The target was a FecR domain-containing protein from an uncultured Desulfobacter species.

Target sequence: MDKKIYLALMAMLTVLPGFTQCGARETDAPVGIVKTLSGQVWIQRGEQRMPAALEMPLMTGDALETGGDAGVGIIFKDNSPLSLGPDSKFIIREFIFEPTKEKFTLIGSVVRGTLTYLSGLINKLKPESVEFRTPSAAISVRGTHLAIEVKEDS

Starting nanobody (VHH), numbered sequentially along the chain: EVQLQASGGGLVQAGGSLRLSCAASGSGFRIIMMAWYRQSPGKERELVAKSLRRSTDYADSVKGRFTISNDAAKNTVDLQMNSLKPEDTAVYYCNAIVIYDSDRFGIGSDVWGQGTQVTVSS

A model of the two together, with the target as the first chain:
């Protein structure tokens, strides 16, 4: 009796939420993963809002959102780290890292809060393809790192 | 993990030629890009040439004089340096971007070789 309960629980642990969601087939390749977390951090994917978790795969179109005493660090497939400070929202607009087709793009929107970014392989291979958008400007990465602050206007 | 070994540096007179070679050793990876960088005393390291599967790119200061070529079967990249000038004097570094077979997400990794000195005398 107890072994069948454990087998059912182990089977449930092998089926991760978000990997089995219907309709994600066209963009189902991860573009990055969550590496660090503190406090309340949420991922919005389409209509779903879910708590962030370590090693959680990220997809194009995801929005990351941090609470008041929260932070998140992610790494994109091009080995570029990105961090959000408290009260932040960032949207992965476009990410393409297809070296065999020589296609490279990173476009993100900083809706509010603070973001730090260390340039990775896309910036090394095609630097003009990396762009961060704020409500007031589009920002290219110069050099090895970038820090952005966007205050929410209320 | 992957190691890069550069060779072919040395002393040469202005107007002369050198050929640098870089070999990647190890297993369990795919090479996405190989490149040559150089660093002169008091200056930042700069890209000289890079080779992807279908394209090459050169620093403006070496276009027409340097040629990068790769041999994917041997995991090597060569830099043919012609019409050398004293300002080409630098330590030359081989660089590769690789994806390890063990990486579940295919995250690229930046790998550097040891430098090789190129000295061009007038």
């Amino acid at each position: 009796m107890d072994k069948k309960i454990y087998l059912a629980l182990m089977a449930m642990l092998t089926v991760l939420p978000g990997f089995t969601q219907c309709g994600a087939r066209e963009t189902d390749a991860p573009v990055g993963i969550v590496k660090t977390l503190s406090g309340q951090v949420w991922i919005q994917r389409g209509e779903q809002r879910m708590p962030a978790a370590l090693e959680m795969p990220l997809m194009t179109g995801d929005a990351l959102e941090t609470g008041g005493d929260a932070g998140v660090g992610i790494i994109f497939k091009d080995n570029s780290p990105l961090s959000l400070g408290p009260d932040s929202k960032f949207i992965i607009r476009e990410f393409i890292f297809e070296p065999t087709k020589e296609k490279f793009t990173l476009i993100g929107s900083v809706v509010r809060g603070t973001l730090t970014y260390l340039s990775g392989l896309i910036n090394k291979l095609k630097p003009e393809s990396v762009e961060f958008r704020t409500p007031s400007a589009a920002i290219s990465v110069r050099g090895t790192h970038l820090a952005i602050e966007v205050k929410e206007d209320s | 993990e992957v190691q890069l070994q550069a060779s072919g540096g040395g002393l040469v007179q202005a107007g002369g030629s050198l050929r640098l070679s870089c070999a990647a050793s190890g297993s369990g990876f795919r090479i996405i890009m190989m490149a040559w960088y150089r660093q002169s005393p008091g200056k930042e390291r700069e890209l000289v040439a890079k080779s992807l599967r279908r394209s090459t790119d050169y620093a403006d200061s070496v276009k027409g004089r340097f040629t990068i070529s790769n041999d994917a079967a041997k995991n090597t990249v060569d830099l043919q340096m012609n019409s050398l000038k004293p300002e080409d004097t630098a330590v030359y570094y081989c660089n590769a971007i690789v994806i390890y077979d063990s990486d579940r997400f295919g995250i690229g990794s930046d790998v550097w070789g040891q430098g090789t000195q190129v000295t061009v005398s007038s």

None of these binders was made or tested, and all structures and binding effects were computed.

The first variant was p.Leu52His/p.Ser55Lys/p.Phe105Leu. In the binder's CDR2, Leu52 had rested against target Glu102, Phe104 and Leu125, and Ser55 had hydrogen-bonded to that glutamate. In CDR3, Phe105 had touched target Ile33 and Pro57. The replacements seemed to hurt predicted binding, and the starting design remained the running best. No reliable pose emerged, so the loss could not be traced to any one position.

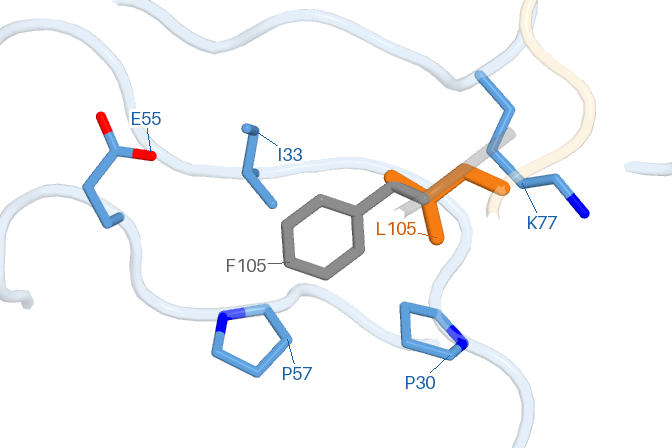
The p.Phe105Leu replacement, with the old side chain gray, the new one orange, and target residues including Ile33 and Pro57 blue. Only one of the repeated predictions is pictured each time, with dashes for its possible hydrogen bonds; the text goes by what most predictions agree on, which may be fewer bonds.

The p.Ser109Gln replacement lengthened a CDR3 serine that had only grazed target Asn79 and Leu121. Predicted binding moved downward. The variant had no dependable placement on the target, leaving no contacts to explain the result.

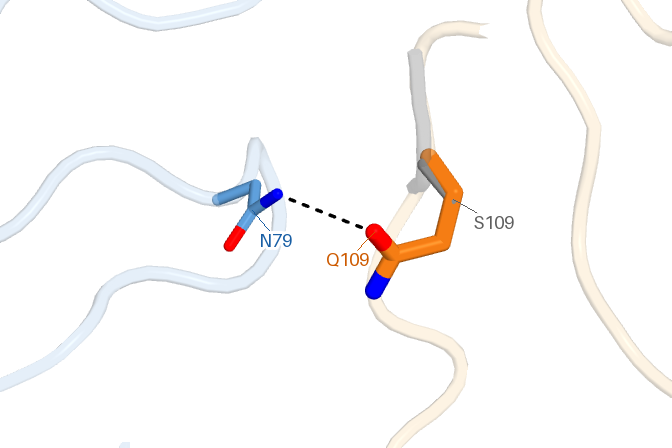
The p.Ser109Gln replacement beside target Asn79.

Next came p.Ile32Phe/p.Arg54Ala/p.Ile107Asn. Ile32 of CDR1 had touched target Pro99, Arg54 of CDR2 had made a backbone hydrogen bond to target Glu102, and Ile107 of CDR3 had lain against target Ile33, Lys77 and Asn79. The computed effect on binding was unfavorable, and the pose was uncertain. A polar amide may have been a poor substitute for the hydrocarbon of binder Ile107, but its effect was not isolated.

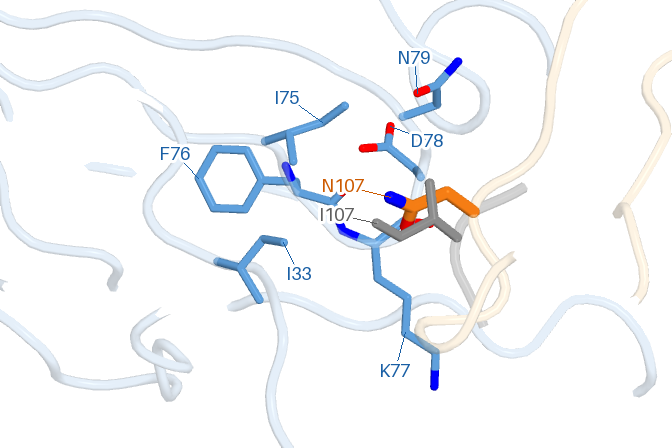
The p.Ile107Asn replacement among target Ile33, Ile75, Lys77 and Asn79.

In p.Phe105Tyr, a hydroxyl was added to the CDR3 ring that had contacted target Ile33 and Pro57. The modelled grip on the target loosened. No trustworthy pose was found, although the cost of placing a hydroxyl against nonpolar side chains was one possible cause.

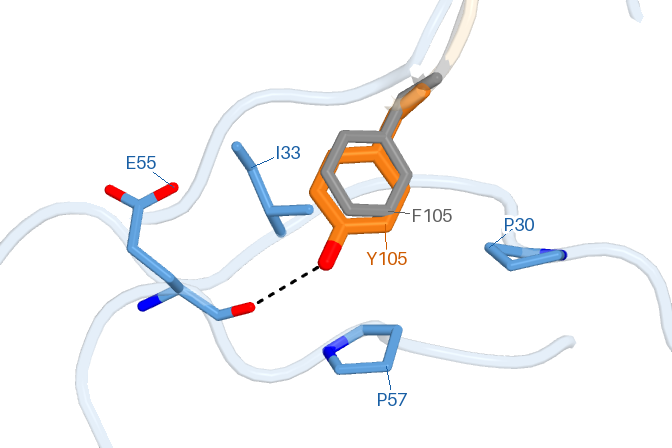
The p.Phe105Tyr replacement near target Pro30, Ile33, Glu55 and Pro57.

The p.Gly108Ala replacement added a methyl group where the CDR3 backbone had hydrogen-bonded to the backbone of target Lys77. As a result, predicted affinity increased, and this variant became the running best. The alanine kept that bond, made a backbone hydrogen bond to target Asn79 and met target Phe97. Elsewhere, binder Leu52 reached target Pro99, while binder Ser55 lost its backbone bond to target Glu102. The methyl probably covered part of the aromatic ring, and it may also have steadied the loop, since alanine permits fewer backbone conformations than glycine.

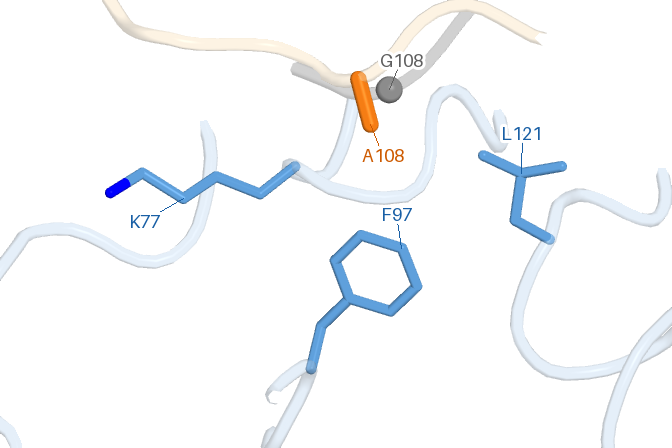
The p.Gly108Ala replacement with target Lys77, Phe97 and Leu121.

The p.Leu52Glu variant put a negative charge in CDR2, where leucine had touched target Pro99 and Glu102. Its modelled association was weaker than that of the running best. The new side chain found no lasting partner, plausibly because it offered less nonpolar surface and was repelled by the target's own glutamate.

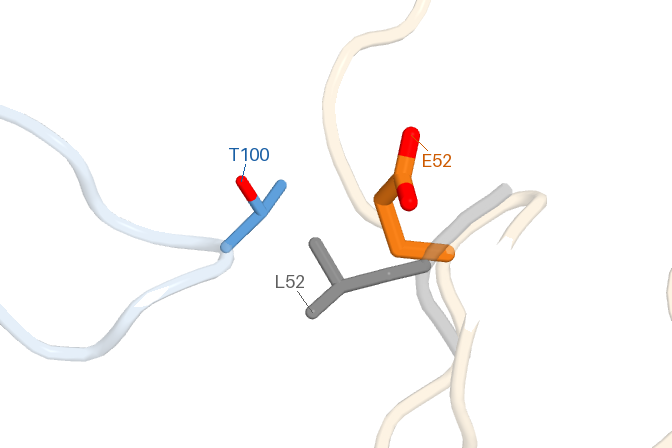
The p.Leu52Glu replacement near target Thr100, with the old binder laid onto the new pose.

In p.Ile107Leu, an isomer replaced the CDR3 isoleucine that had nestled among target Ile33, Ile75, Lys77 and Asn79. This appeared to impair predicted binding. Leucine lost touch with target Ile33 but kept the other neighbours. New hydrogen bonds, from binder Lys50 to the backbone of target Leu125 and from the backbone of binder Ser55 to target Glu102, did not compensate. Because both isomers are hydrophobic, the position of the branch probably mattered.

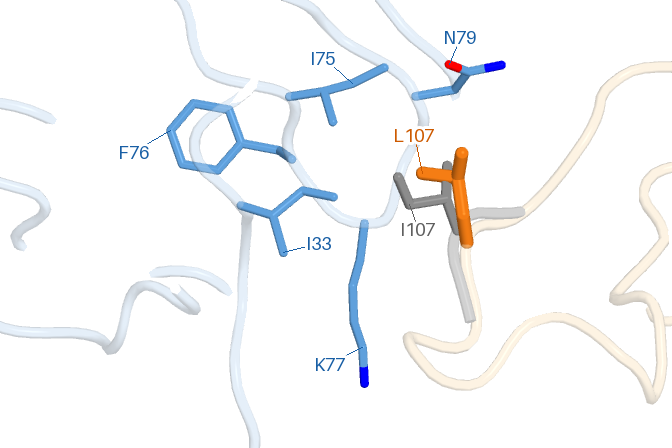
The p.Ile107Leu replacement among target Ile33, Ile75, Lys77 and Asn79.

The p.Ala108Pro replacement altered the CDR3 alanine that had touched target Phe97 and bonded through its backbone to target Lys77 and Asn79. The predicted direction of binding was downward. Proline contacted target Asp78, Asn79, Phe97 and Leu121 and kept the Asn79 bond, but the backbone pairing with target Lys77 vanished. Binder Leu52 also left target Pro99, and binder Asp110 left target Leu121. Proline has no amide hydrogen to donate, which likely cost more than its wider contact returned.

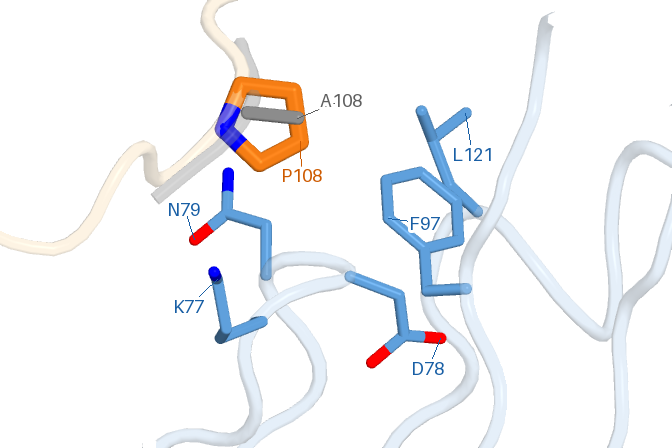
The p.Ala108Pro replacement with target Lys77, Asp78, Asn79, Phe97 and Leu121.

The next variant was p.Ile31Thr/p.Arg104Pro/p.Ser109Gln. Ile31 of CDR1 had lacked a regular partner, while in CDR3 Arg104 had formed a salt bridge with target Glu55 and Ser109 had brushed target Asn79. The computed verdict on binding was favorable, and all three replacements joined Ala108 in the running best. Binder Gln109 hydrogen-bonded to target Asn79, whereas the threonine and proline made no persistent contact. The new bond or a stiffer loop may have outweighed the lost salt bridge. No single replacement could take the credit, and the earlier setback with p.Ser109Gln alone suggested that context mattered.

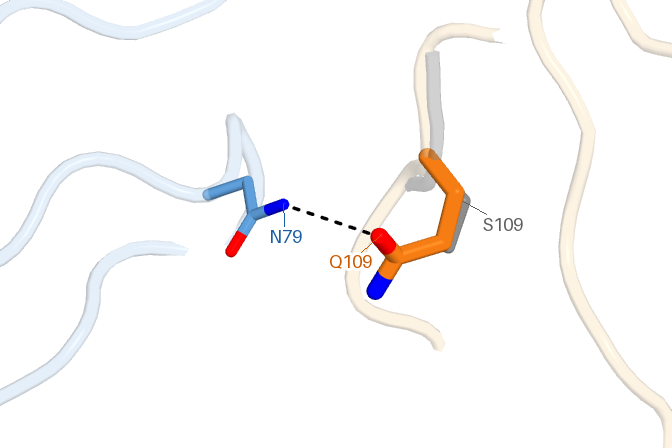
The p.Ser109Gln replacement and target Asn79.

With p.Ile107Glu, a carboxylate entered the CDR3 position that had adjoined target Ile33, Ile75, Lys77 and Asn79. The predicted grip loosened greatly, and no reliable pose remained. Despite the nearby lysine, stripping water from a charge beside the target's isoleucines was probably too costly.

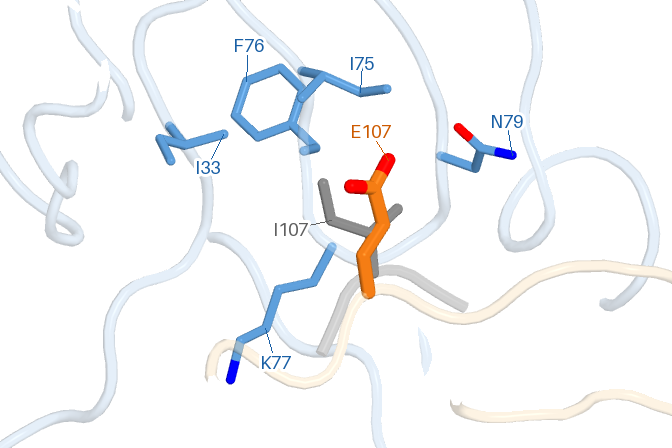
The p.Ile107Glu variant laid onto the earlier design's pose, near target Ile33, Ile75, Lys77 and Asn79.

The p.Ile32Tyr/p.Lys50Asp/p.Leu52Tyr variant changed CDR1 and CDR2. Binder Ile32 and Leu52 had shared target Pro99, the leucine also touching target Glu102, while binder Lys50 had no stable contact. Expected affinity decreased as a result. Both tyrosines met target Pro99, but position 52 no longer touched target Glu102, and the aspartate remained unengaged. The bulkier rings or the charge reversal could have been responsible.

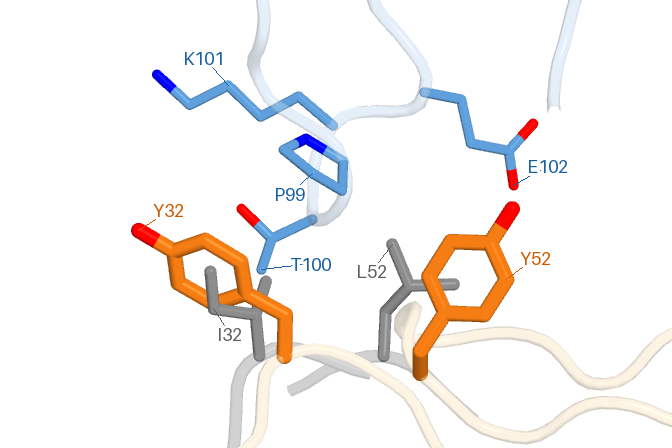
The p.Ile32Tyr/p.Leu52Tyr replacements beside target Pro99, Thr100, Lys101 and Glu102.

The p.Ala108Pro replacement then recurred in the newer running best, where the alanine had paired with the backbone of target Lys77 and touched target Phe97. The modelled association was far weaker. Proline met target Asp78, Phe97 and Leu121 and made a backbone bond to target Asn79, but again forfeited the Lys77 pairing. Binder Gln109 lost its bond to target Asn79, and binder Ile107 left target Ile75. Gains by binder Met33 and Lys50 at target Leu125, and by binder Leu52 at target Phe104, were insufficient. The repetition pointed to the backbone pairing as an anchor.

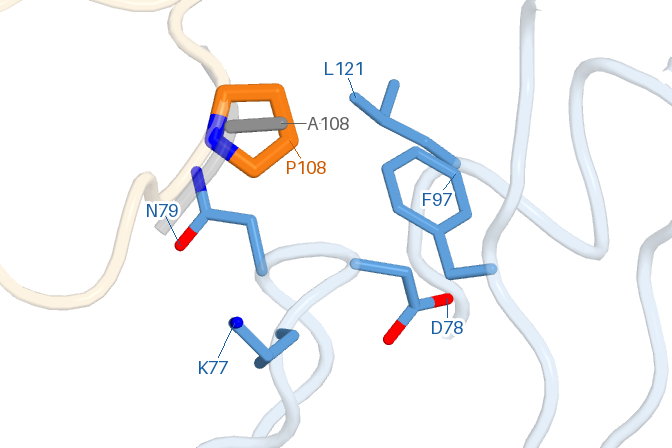
The p.Ala108Pro replacement amid target Lys77, Asp78, Asn79, Phe97 and Leu121.

In p.Leu52Tyr/p.Ile107Arg/p.Gln109Asn, the binder gave up the leucine beside target Pro99 and Glu102, the isoleucine beside target Ile33, Ile75, Lys77 and Asn79, and the glutamine bonded to that asparagine. Predicted binding appeared to suffer severely, and the pose could not be established. A long, positive arginine near target Lys77 was a plausible cause, though it was not tried alone.

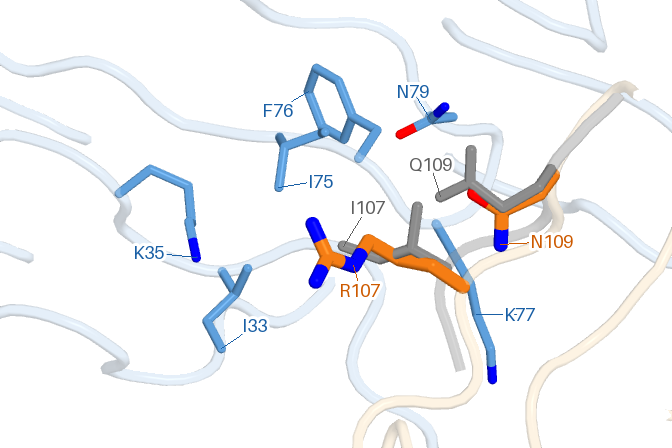
The p.Ile107Arg/p.Gln109Asn replacements near target Ile33, Lys35, Ile75, Lys77 and Asn79.

The p.Gly106Ile replacement enlarged a CDR3 glycine that had only skimmed target Lys77. Computed binding went sharply downward. The isoleucine made no lasting contact, and the pose shifted: binder Phe105 left target Ile33, and binder Ile107 left target Ile75 and Lys77. Binder Met33 gained contact with target Leu125, and binder Lys50 bonded to the backbone of target Lys124 and Leu125. Glycine had probably allowed a loop shape that seated its neighbours and that a branched residue could not easily adopt.

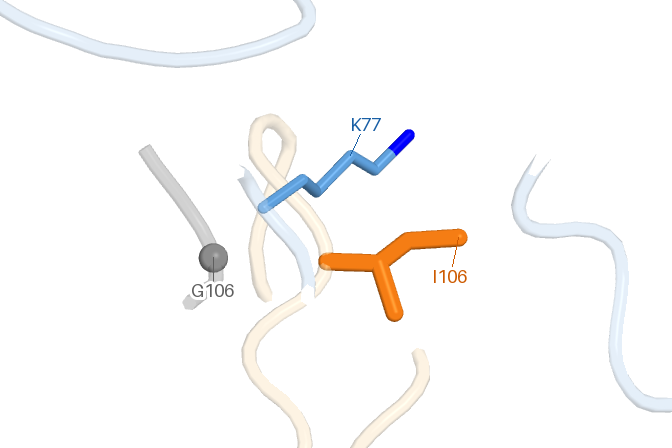
The p.Gly106Ile replacement beside target Lys77.

In p.Gln109Trp, an indole ring replaced the CDR3 amide that had hydrogen-bonded to target Asn79. The prediction for binding was favorable, and the tryptophan was carried into the running best. It lay against the same asparagine without the hydrogen bond, suggesting that a broad ring could make up for a polar interaction here.

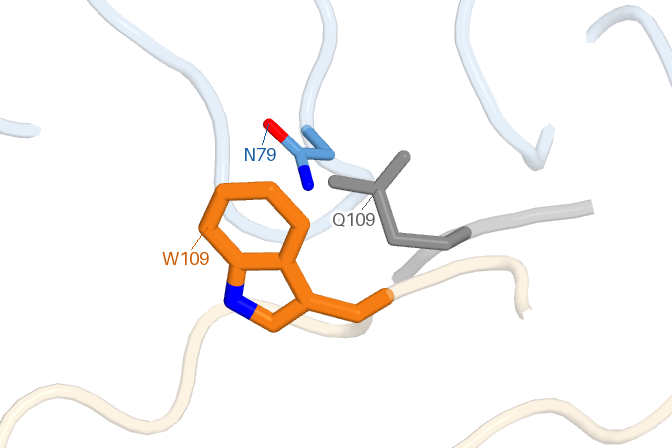
The p.Gln109Trp replacement beside target Asn79.

The p.Trp109Asn variant exchanged that ring, which had rested on target Asn79, for a short amide. The modelled grip neither tightened nor loosened appreciably, and tryptophan was retained. Binder Asn109 hydrogen-bonded to target Asn79, so either kind of contact apparently served. The contacts did not explain why asparagine matched tryptophan when glutamine had not.

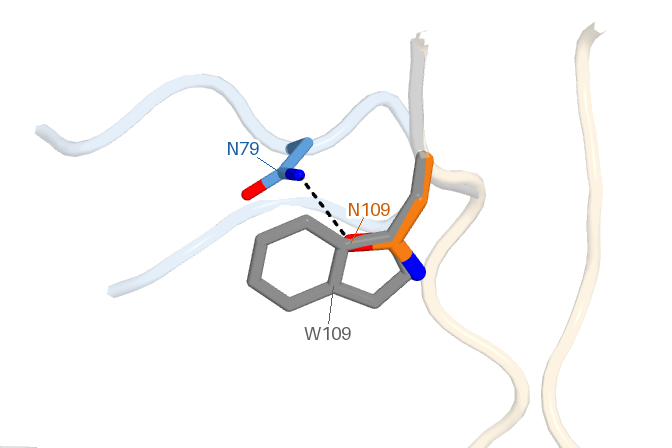
The p.Trp109Asn replacement beside target Asn79.

In p.Leu52Gly/p.Asp57Asn/p.Trp109Ser, the binder's leucine had touched target Glu102, its tryptophan had touched target Asn79, and its CDR2 aspartate had lacked a steady partner. With these replacements, predicted affinity decreased. Binder Gly52 made no lasting contact, and binder Asn57 and Ser109 only brushed target Glu102 and Asn79, respectively. Although binder Phe105 gained target Val31, the smaller side chains probably surrendered too much contact surface.

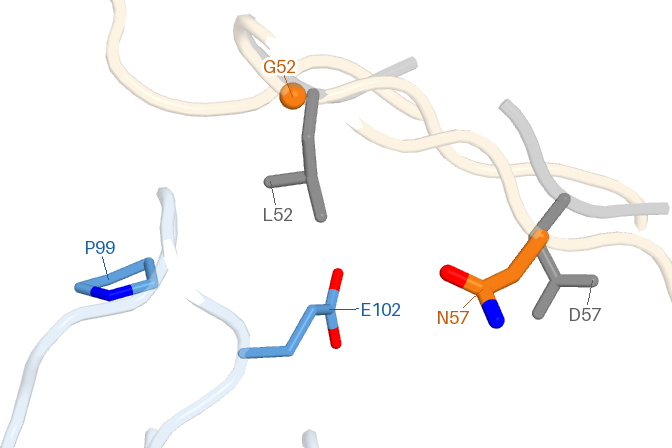
The p.Leu52Gly/p.Asp57Asn replacements near target Pro99 and Glu102.

The p.Pro104His/p.Phe105Gln/p.Ala108Ser variant made CDR3 more polar. The proline had no regular contact, and the phenylalanine had covered target Pro30, Gly32, Ile33 and Lys77. The alanine had touched target Phe97 while its backbone bonded to target Lys77 and Asn79. The computed effect on binding was strongly unfavorable, with no dependable pose. Loss of nonpolar contact was a likely contributor, but the replacements could not be separated.

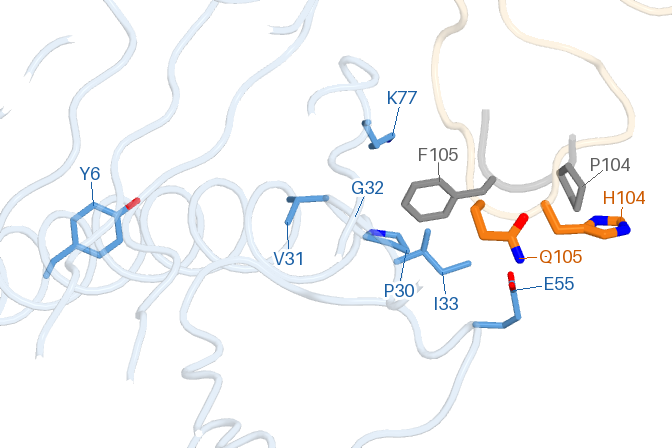
The p.Pro104His/p.Phe105Gln replacements near target Pro30, Gly32, Ile33, Glu55 and Lys77.

The best design overall carried p.Ile31Thr/p.Arg104Pro/p.Gly108Ala/p.Ser109Trp. It was predicted to bind far better than the starting nanobody, and its interface was modelled with confidence.

Final sequence: EVQLQASGGGLVQAGGSLRLSCAASGSGFRTIMMAWYRQSPGKERELVAKSLRRSTDYADSVKGRFTISNDAAKNTVDLQMNSLKPEDTAVYYCNAIVIYDSDPFGIAWDVWGQGTQVTVSS

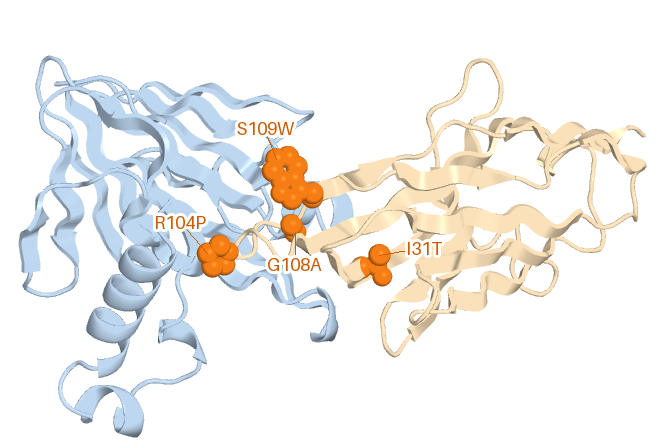
The final complex, with the target pale blue, the binder pale orange and side chains that differ from the start as orange spheres.

The predictions favored a binder whose CDR3 ran along target Lys77 and Asn79. At binder position 108 they preferred alanine, which preserved the backbone pairing and reached target Phe97. They favored phenylalanine at 105 against target Pro30, Gly32, Ile33 and Lys77, glycine at 106, and isoleucine at 107, although that isoleucine's steady contact had narrowed to target Asn79 in the final model. At binder position 109, tryptophan and asparagine served about equally against the same target residue.

Beyond that segment, the favored design kept nonpolar Ile32 against target Pro99, and Leu52 and a hydrogen-bonding Ser55 at target Glu102. Binder Tyr37, Asn95, Ile97 and Asp110 engaged the helical target residues Leu121, Lys124 and Leu125, with a salt bridge from the aspartate to the lysine, but these binder positions were never varied. In the binder, the predictions argued most strongly against proline at 108, isoleucine at 106 and charge at 107, and also against glutamate at 52 and even the conservative replacements p.Phe105Tyr and p.Ile107Leu.